The target is the acyl-coenzyme A thioesterase THEM4 from Streptomyces.

Target sequence: MTDEVRRLTGQLTGRRRARAEIPAVDEFPGRVRMYSPVTGPGSPLAPPMRVTPDGDGIVGHCTLGIAHEGPPGYAHGGMSAMLLDELMGWACYAAGSPAMTVFLQMRYRRPVPLETPLRTHARVTGTQDRKIFVAGSISTEDDPSVALVAADGVFVRPDPDPDRARTLFPNTP

Starting minibinder sequence: DDDDGDDEEVVVFVVISGLPDLLDPEDDGLSEEEKMEKVYNRVMEKAEADGIPPENVFVFFIPNPYYFFFS

The two are predicted to dock like this:
């Protein structure tokens, strides 16, 4: 029995969201989002990436496959951005607040191979008022000191005005 | 630090949605175009300092995070 079968079953038994409904963070107990294209156990796009604390940061583990291919044998660059945006958001949440990305700089140094265990990392590097500065990287598990892709992001915590906060962060933990 | 030459193969991709949050309060009086230019110049100055050719840097401005970001 594979994770793919489990993912498909989850999609069939999940509640369909009304088009205008803002999805809850944990549609199932103990999970952040069922349908996240990165971590969601109910997303057919998700590798998935498993996320755990790691010292002063957050680490993710995943292996990409043919569904994530861009150039032959390598991941689509958009998939790398999706992995790091999600993980860096987790780093913000672990540091005390959900936050929304307002700046994401990706540096593509080397292509990310498919069918290869990957190690992703993110940590908060500083804060200023509502801004949270985050650094992230993607490496292979075999050579974690060599970043294939690096990222720098600026995330913004919710505005204290609850009406503005709800408008900006309807889907973020 | 040593320049090993890998930067000529590095591609930088920047997506920006929060112009007011990336600037200082004294910049609130600038036009949208002036704000975009200020942030663009900061990105390009950083890339130059890192030895990255400007033709390898791609900067995109979007109206708000919902057009691109996933978290």
């Amino acid at each position: 029995m594979t994770d793919e079968v489990r993912r498909l079953t989850g999609q069939l038994t999940g509640r369909r969201r009304a088009r205008a409904e803002i999805p809850a963070v944990d549609e199932f107990p103990g999970r952040v989002r069922m349908y996240s294209p990165v971590t969601g156990p109910g997303s057919p796009l998700a590798p998935p990436m498993r996320v755990t604390p790691d010292g002063d940061g957050i680490v993710g583990h995943c292996t990409l496959g043919i569904a994530h291919e861009g150039p032959p044998g390598y991941a689509h660059g958009g998939m790398s951005a999706m992995l790091l945006d999600e993980l860096m958001g987790w780093a913000c949440y672990a540091a005390g607040s959900p936050a929304m990305t307002v700046f994401l700089q990706m540096r593509y140094r080397r292509p990310v191979p498919l069918e290869t265990p990957l190690r992703t990392h993110a940590r908060v590097t500083g804060t200023q008022d509502r801004k949270i500065f985050v650094a992230g990287s993607i490496s292979t598990e075999d050579d974690p000191s060599v970043a294939l892709v690096a990222a720098d992001g600026v995330f913004v915590r919710p505005d204290p005005d609850p009406d503005r906060a709800r408008t900006l962060f309807p889907n973020t933990p | 630090d040593d320049d090993d030459g890998d930067d000529e193969e590095v591609v930088v991709f920047v997506v920006i949605s929060g112009l007011p949050d990336l600037l200082d309060p004294e910049d609130d009086g600038l036009s949208e175009e002036e704000k975009m230019e200020k942030v663009y110049n900061r990105v390009m100055e950083k890339a130059e300092a890192d030895g990255i050719p400007p033709e390898n840097v791609f900067v995109f401005f979007i109206p708000n995070p919902y057009y691109f970001f996933f978290s």

Every structure and every effect on binding described here is a computational prediction, not a measurement.

Does mutating the binder with V12F and S17V reduce its hold on the target?

Prediction: Yes, the hold is greatly reduced. In the starting design, binder V12 rests against target Q105, while binder S17 hydrogen bonds to the backbone of target T101 and V102. The variant cannot be placed reliably, so its contacts cannot tell us which mutation is responsible. The starting design remains the baseline, the best design so far and the one that receives the next mutations.

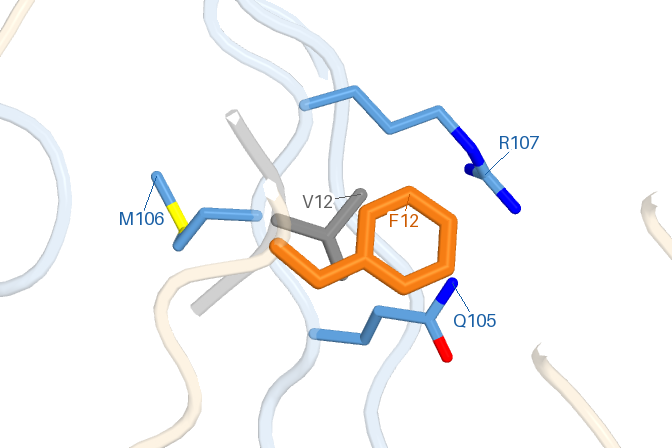
V12F near target Q105, M106 and R107, with the old side chain in gray, the new one in orange and target residues in blue. Each close-up shows one of several predicted models, with close polar atoms joined by dashes; the text counts only contacts that most of the models share.

Is the variant with V14N and S71K a stronger or weaker binder than the baseline?

Prediction: Much weaker. Binder V14 normally lies against target F103 and Q105, and the backbone of binder S71 hydrogen bonds to target D85. Polar asparagine may be a poor partner for the aromatic ring, but no dependable binding mode emerges to check that idea. Neither mutation is kept.

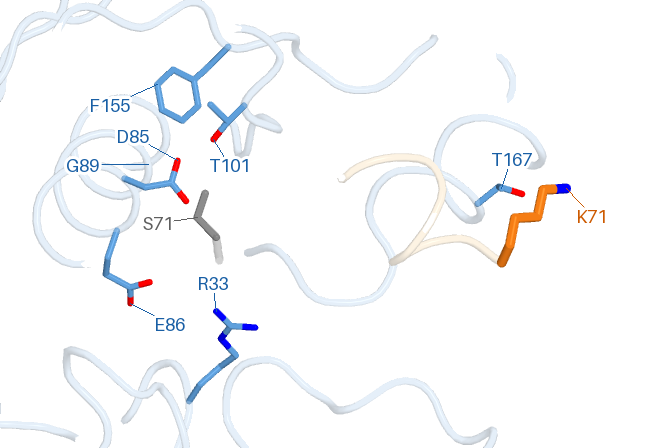
S71K overlaid on the baseline pose, near target R33, D85 and E86.

Are F13I and V43R expected to increase the binder's affinity?

Prediction: No, a decrease is expected. In the baseline, binder F13 pairs its backbone with target M106 and leans on target Y108. In the variant the strand slips: binder I13 meets target F103 and Q105, and binder V10 replaces V11 as the backbone partner of target Y108. Binder position 43 touches target F103 either way. The shifted pairing may explain the loss, and both mutations are dropped.

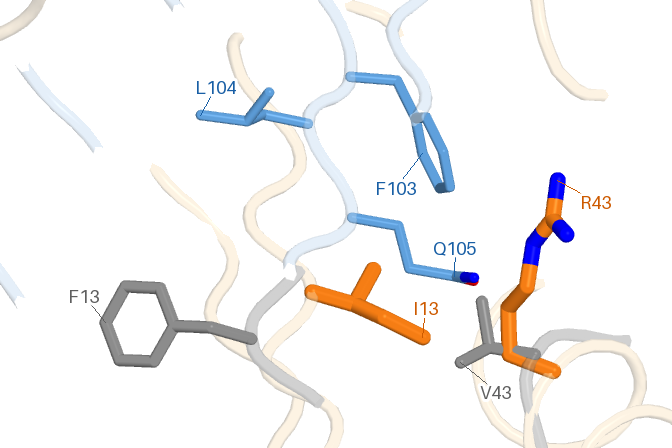
F13I and V43R near target F103, L104 and Q105, with the old binder overlaid on the new pose.

Do F69V and F70M leave affinity intact?

Prediction: No, affinity drops. Both binder phenylalanines sit against target D85, which also hydrogen bonds to the backbone of binder F70. Afterward, binder V69 has no stable contact, and binder M70 lies against target M82 instead. The tail's looser association with target D85 may matter, though either mutation could be responsible. The baseline stands.

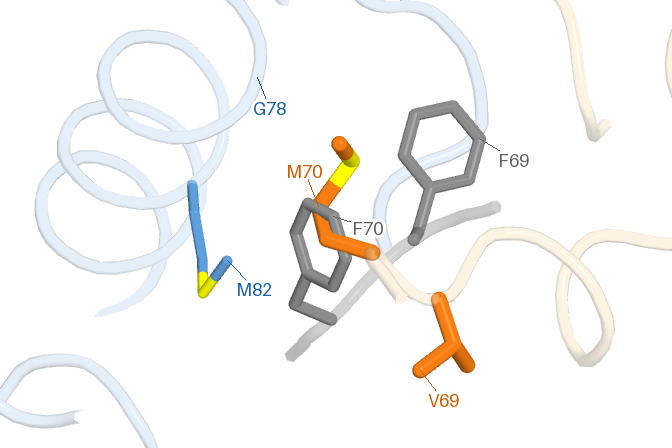
F69V and F70M with target G78 and M82, the old binder overlaid on the new pose.

If the variant with D6Y and S17W were built, would it beat the baseline at binding?

Prediction: Probably not; it would fall far short. Binder D6 only grazes target R110, whereas binder S17 fits closely against the backbone of target T101 and V102. Tryptophan is much larger than serine and lacks its hydroxyl, which makes S17W the likelier cause, though the variant's placement is too uncertain to confirm it. Both are discarded.

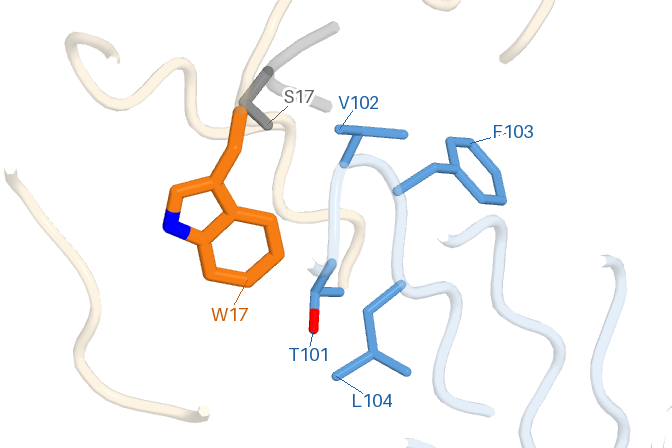
S17W beside target T101, V102, F103 and L104.

Suppose you are considering ordering the variant with F13M and D21Y. Does it bind better or worse than the baseline?

Prediction: Better; binding improves. Binder M13 keeps the backbone bond to target M106 and the contact with Y108, and now also nestles against M106. Binder Y21 gives up aspartate's salt bridge to target R130, but lies against target V102 and L168 as well as V156, and gains a backbone hydrogen bond with target K131. An aromatic ring plausibly suits this hydrophobic patch better than a charge does, although the credit belongs to the pair. Both mutations enter the baseline.

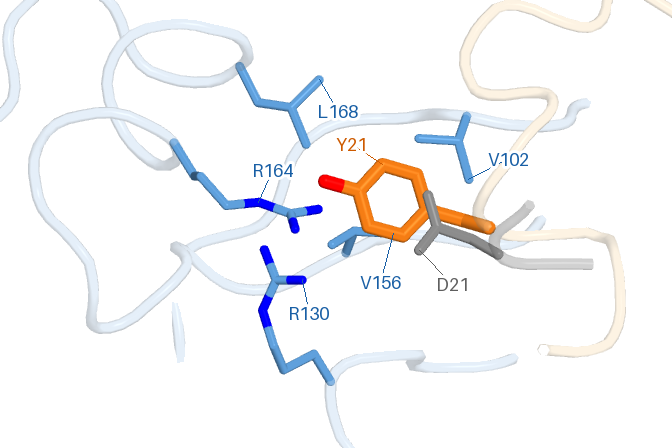
D21Y among target V102, R130, V156 and L168.

Do L22W and Y66F loosen the binder's grip?

Prediction: Yes, considerably. In the baseline, binder L22 tucks against target F103 and V154, and binder Y66 rests on target P170. Tryptophan may be too bulky for leucine's place, while Y66F removes a hydroxyl. The variant has no trustworthy modelled position to distinguish these effects, and it is set aside.

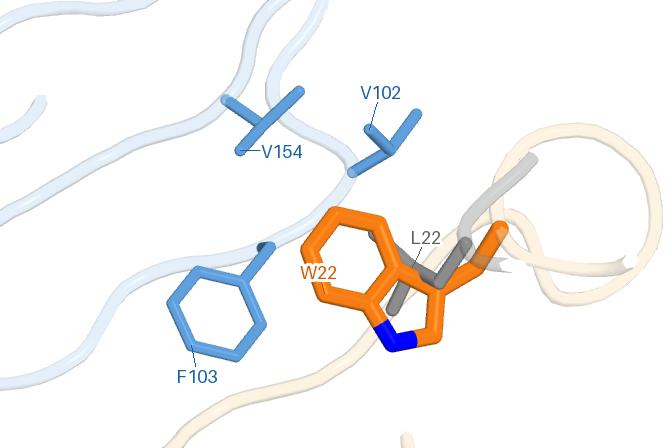
L22W beside target V102, F103 and V154.

Do L22E and Y66H make a stronger or weaker binder than the baseline?

Prediction: Much weaker. Glutamate would put a charge where binder L22 meets the hydrophobic target residues F103 and V154, and histidine offers target P170 a smaller, more polar ring. Burying a charge is usually costly, but that remains an inference because the variant finds no convincing fit. The baseline is unchanged.

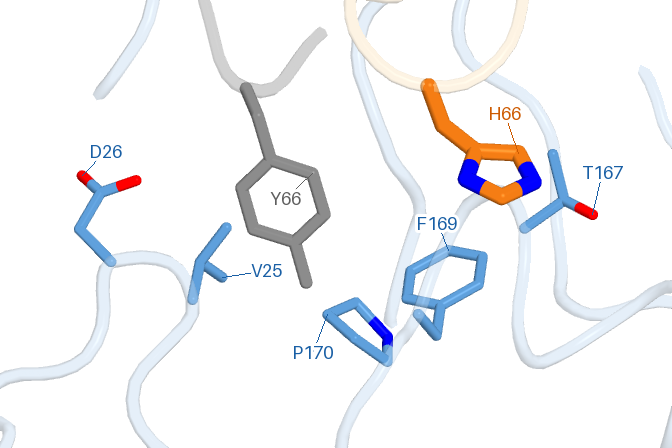
Y66H overlaid on the baseline pose, near target T167, F169 and P170.

Should we expect V14T and V15I to increase affinity?

Prediction: Yes, an increase is expected. Threonine has nearly the shape of valine, so binder T14 preserves the packing against target F103 and Q105 while adding a hydrogen bond to Q105. Binder I15 keeps valine's backbone pairing with target L104. The extra hydrogen bond is an appealing explanation, though isoleucine may contribute too. Both mutations are carried forward.

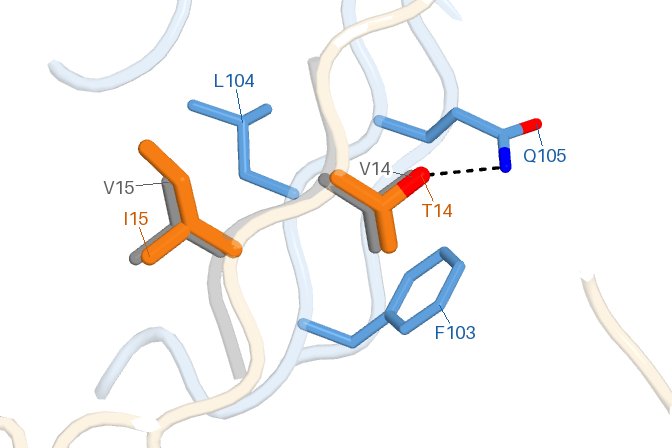
V14T and V15I alongside target F103, L104 and Q105.

Does affinity stay intact with T14S and F69M?

Prediction: No, it falls. Binder S14 still hydrogen bonds to target Q105 but, lacking threonine's methyl group, loses the packing against target F103 and Q105. Binder M69 only brushes target D85, where F69 lies against target D85, T101 and L104. Binder V10 gains a contact with target R107, but that apparently does not make up for the lost packing. Neither mutation stays.

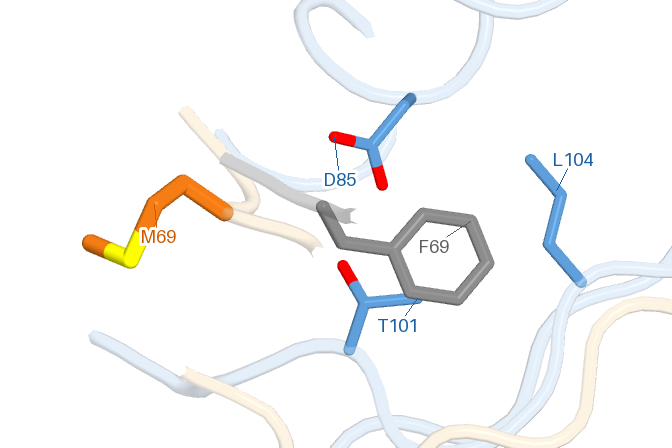
F69M near target D85, T101 and L104.

Would a binder built with E9M and V11W outdo the baseline?

Prediction: Probably not; they would be about even. Binder position 9 only skims the target with either side chain. Binder W11 makes the same backbone bond to target Y108 as V11, and its large ring finds nothing extra to hold. Binder E8 loses its packing against target R109 at no clear cost. The baseline is retained.

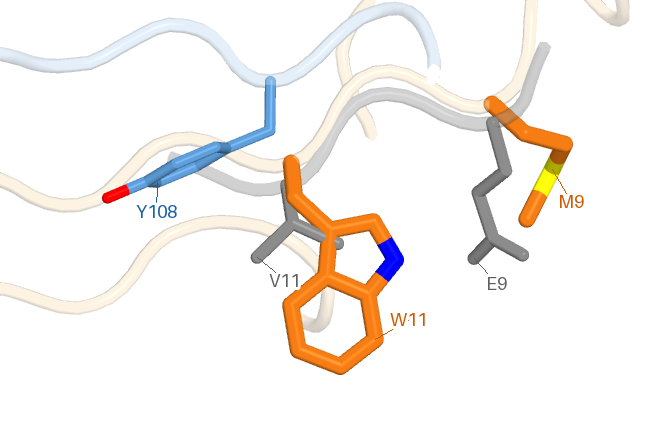
E9M and V11W near target Y108.

If you ordered the variant with V12W and F69N, should you expect better or worse binding than the baseline's?

Prediction: Neither; it is about the same. Binder W12 lies across target Q105 and R107, as V12 does. Binder N69 trades phenylalanine's contacts with target D85, T101 and L104 for one with M100, and binder E8 again loses its packing against target R109. Unless the mutations offset each other, binder F69 is replaceable and position 12 has room for a ring, which points toward S17V as the problem in the first variant. The baseline stays as it is.

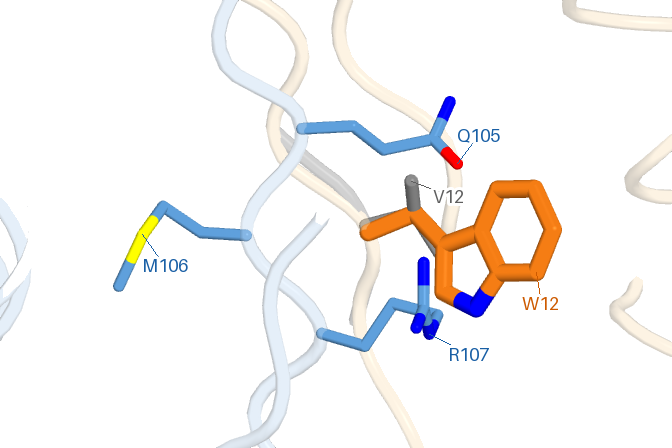
V12W beside target Q105, M106 and R107.

Do L22R and P65A reduce how well the binder holds on?

Prediction: Yes, by a wide margin. In this baseline, binder L22 touches target F103, and binder P65 sits against target M100 and F169. Arginine brings a charge to a hydrophobic contact, while alanine removes proline's constraint on the loop. Either could hurt, and the modelled complex is too uncertain to say which. Both are left behind.

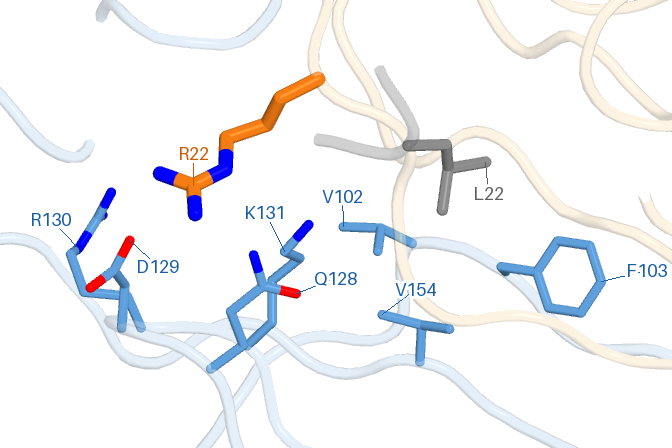
L22R overlaid on the baseline pose, near target F103, R130 and V154.

Is the variant with I16M and S17W stronger or weaker than the baseline?

Prediction: Far weaker. Binder M16 keeps isoleucine's contact with target F103. Binder W17 retains the backbone pairing with target V102 and spreads over target T101 through L104, but loses serine's hydrogen bond to the T101 backbone. The binder also shifts, and its E8, P65 and F69 lose their packing against target R109, M100 and D85, respectively. Extra bulk at position 17 seems to gain local contact at the expense of the wider fit. The variant is dropped.

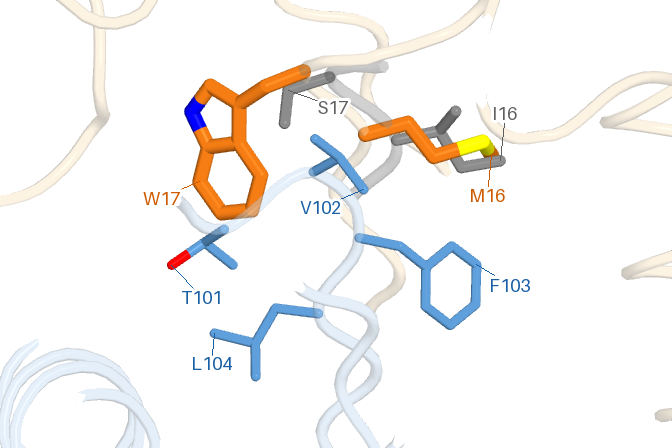
I16M and S17W beside target T101, V102, F103 and L104.

Are V43I and K46Q expected to raise affinity?

Prediction: Yes, a rise is expected. Direct contacts do little to explain it: on the binder's helix, position 43 only grazes the target and position 46 has no lasting contact, before or after. Elsewhere, binder D50 regains the salt bridge to target R107 seen in the starting design, while binder M13 loses its packing against target M106. Removing lysine's positive charge may make the helix more welcoming to that arginine, but neither mutation is tested alone. Both join the baseline.

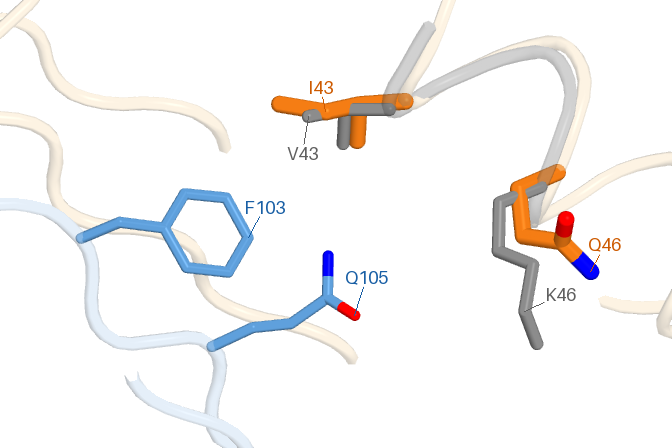
V43I and K46Q with target F103 and Q105.

Do E9N and L22F preserve the binder's affinity?

Prediction: No, affinity declines. Binder position 9 stays at the fringe, near target Y108. Binder F22 reaches target V102 and V154 in addition to leucine's partner, F103. Binder Y66 also gains a hydrogen bond to the backbone of target L168, and binder F70 meets target M82. These added contacts do not explain the decline, and the mutations are not kept.

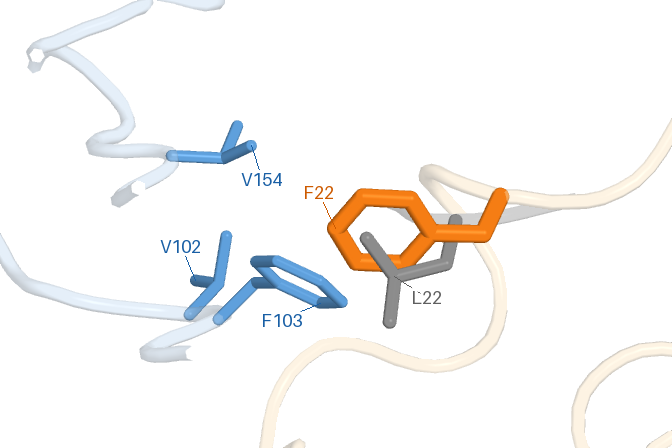
L22F beside target V102, F103 and V154.

Assuming the variant with N41D and N64S were made, would it beat the baseline?

Prediction: Probably not; the two would be roughly level. Binder position 41 is on the helix and position 64 is in a loop. Neither engages the target consistently before or after mutation, which likely explains why even a new charge makes little difference. The baseline carries on.

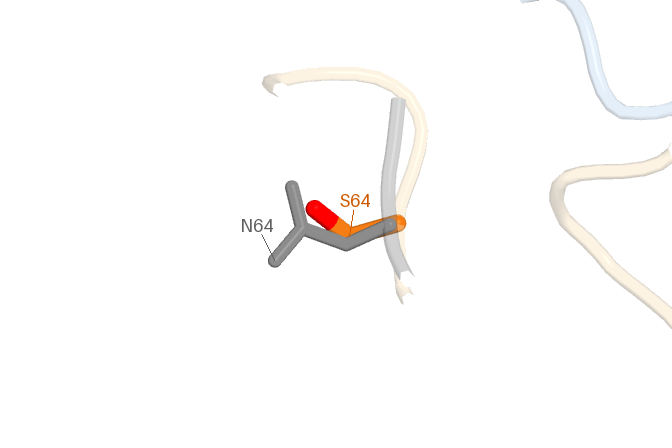
N64S on the binder, with no target residue close enough to be drawn.

For someone weighing an order, does the variant with D7N and I16V bind better or worse than the baseline?

Prediction: Neither; binding is about the same. Binder position 7 has no regular partner in either form. Shortening binder I16 to valine reduces its packing against target F103 to a light touch on V102 and F103. Meanwhile, binder I43 settles against target F103 and binder S17 against target V102, perhaps compensating. Neither mutation is adopted.

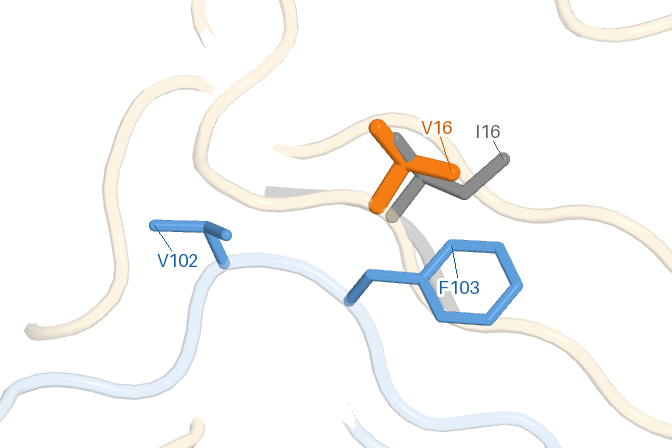
I16V near target V102 and F103.

The best design overall carries F13M, V14T, V15I, D21Y, V43I and K46Q. It is predicted to bind far better than the starting design, and its interface is modelled with confidence.

Final sequence: DDDDGDDEEVVVMTIISGLPYLLDPEDDGLSEEEKMEKVYNRIMEQAEADGIPPENVFVFFIPNPYYFFFS

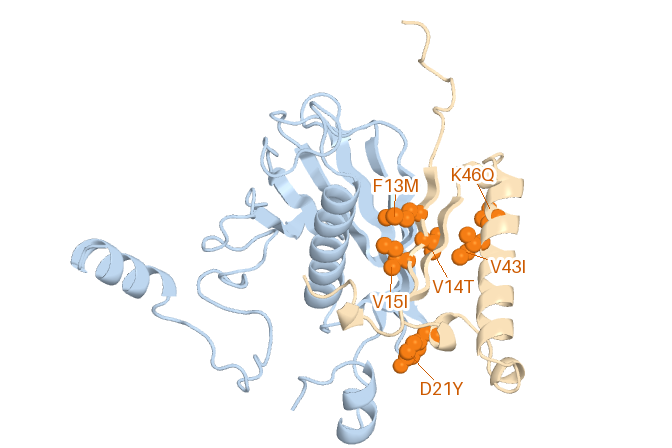
The whole final complex, with the target in pale blue, the binder in pale orange and side chains that differ from the start as orange spheres.

So what does this target want from a binder? The predictions favor a strand that stays in register with the target's own, with binder positions 11, 13 and 15 pairing backbone to backbone with target Y108, M106 and L104, and binder S17 and G18 continuing onto target V102. Along the binder strand, they favor methionine at 13, threonine at 14 for both packing and a hydrogen bond to target Q105, and aliphatic side chains at 15 and 16.

Beyond the strand, the favored binder has tyrosine at 21 against target V102, V156 and L168, and leucine at 22 against target F103. Its E8 and D50 form salt bridges with target R110 and R107, respectively, and its position 46 is neutral. Binder P65 and Y66 add ring contacts around target M100, L168 and P170. Binder positions 7, 11, 12, 41 and 64 appear to tolerate change, while results at 69 are mixed.

Because mutations always come in pairs here, the firmest warnings are those that recur. Every variant that replaces binder S17 or L22 is predicted to bind worse, usually much worse. The predictions therefore favor keeping a small hydrogen-bonding serine at 17, avoiding charges and aromatic bulk at 22, and being wary of added contacts that shift the binder out of place.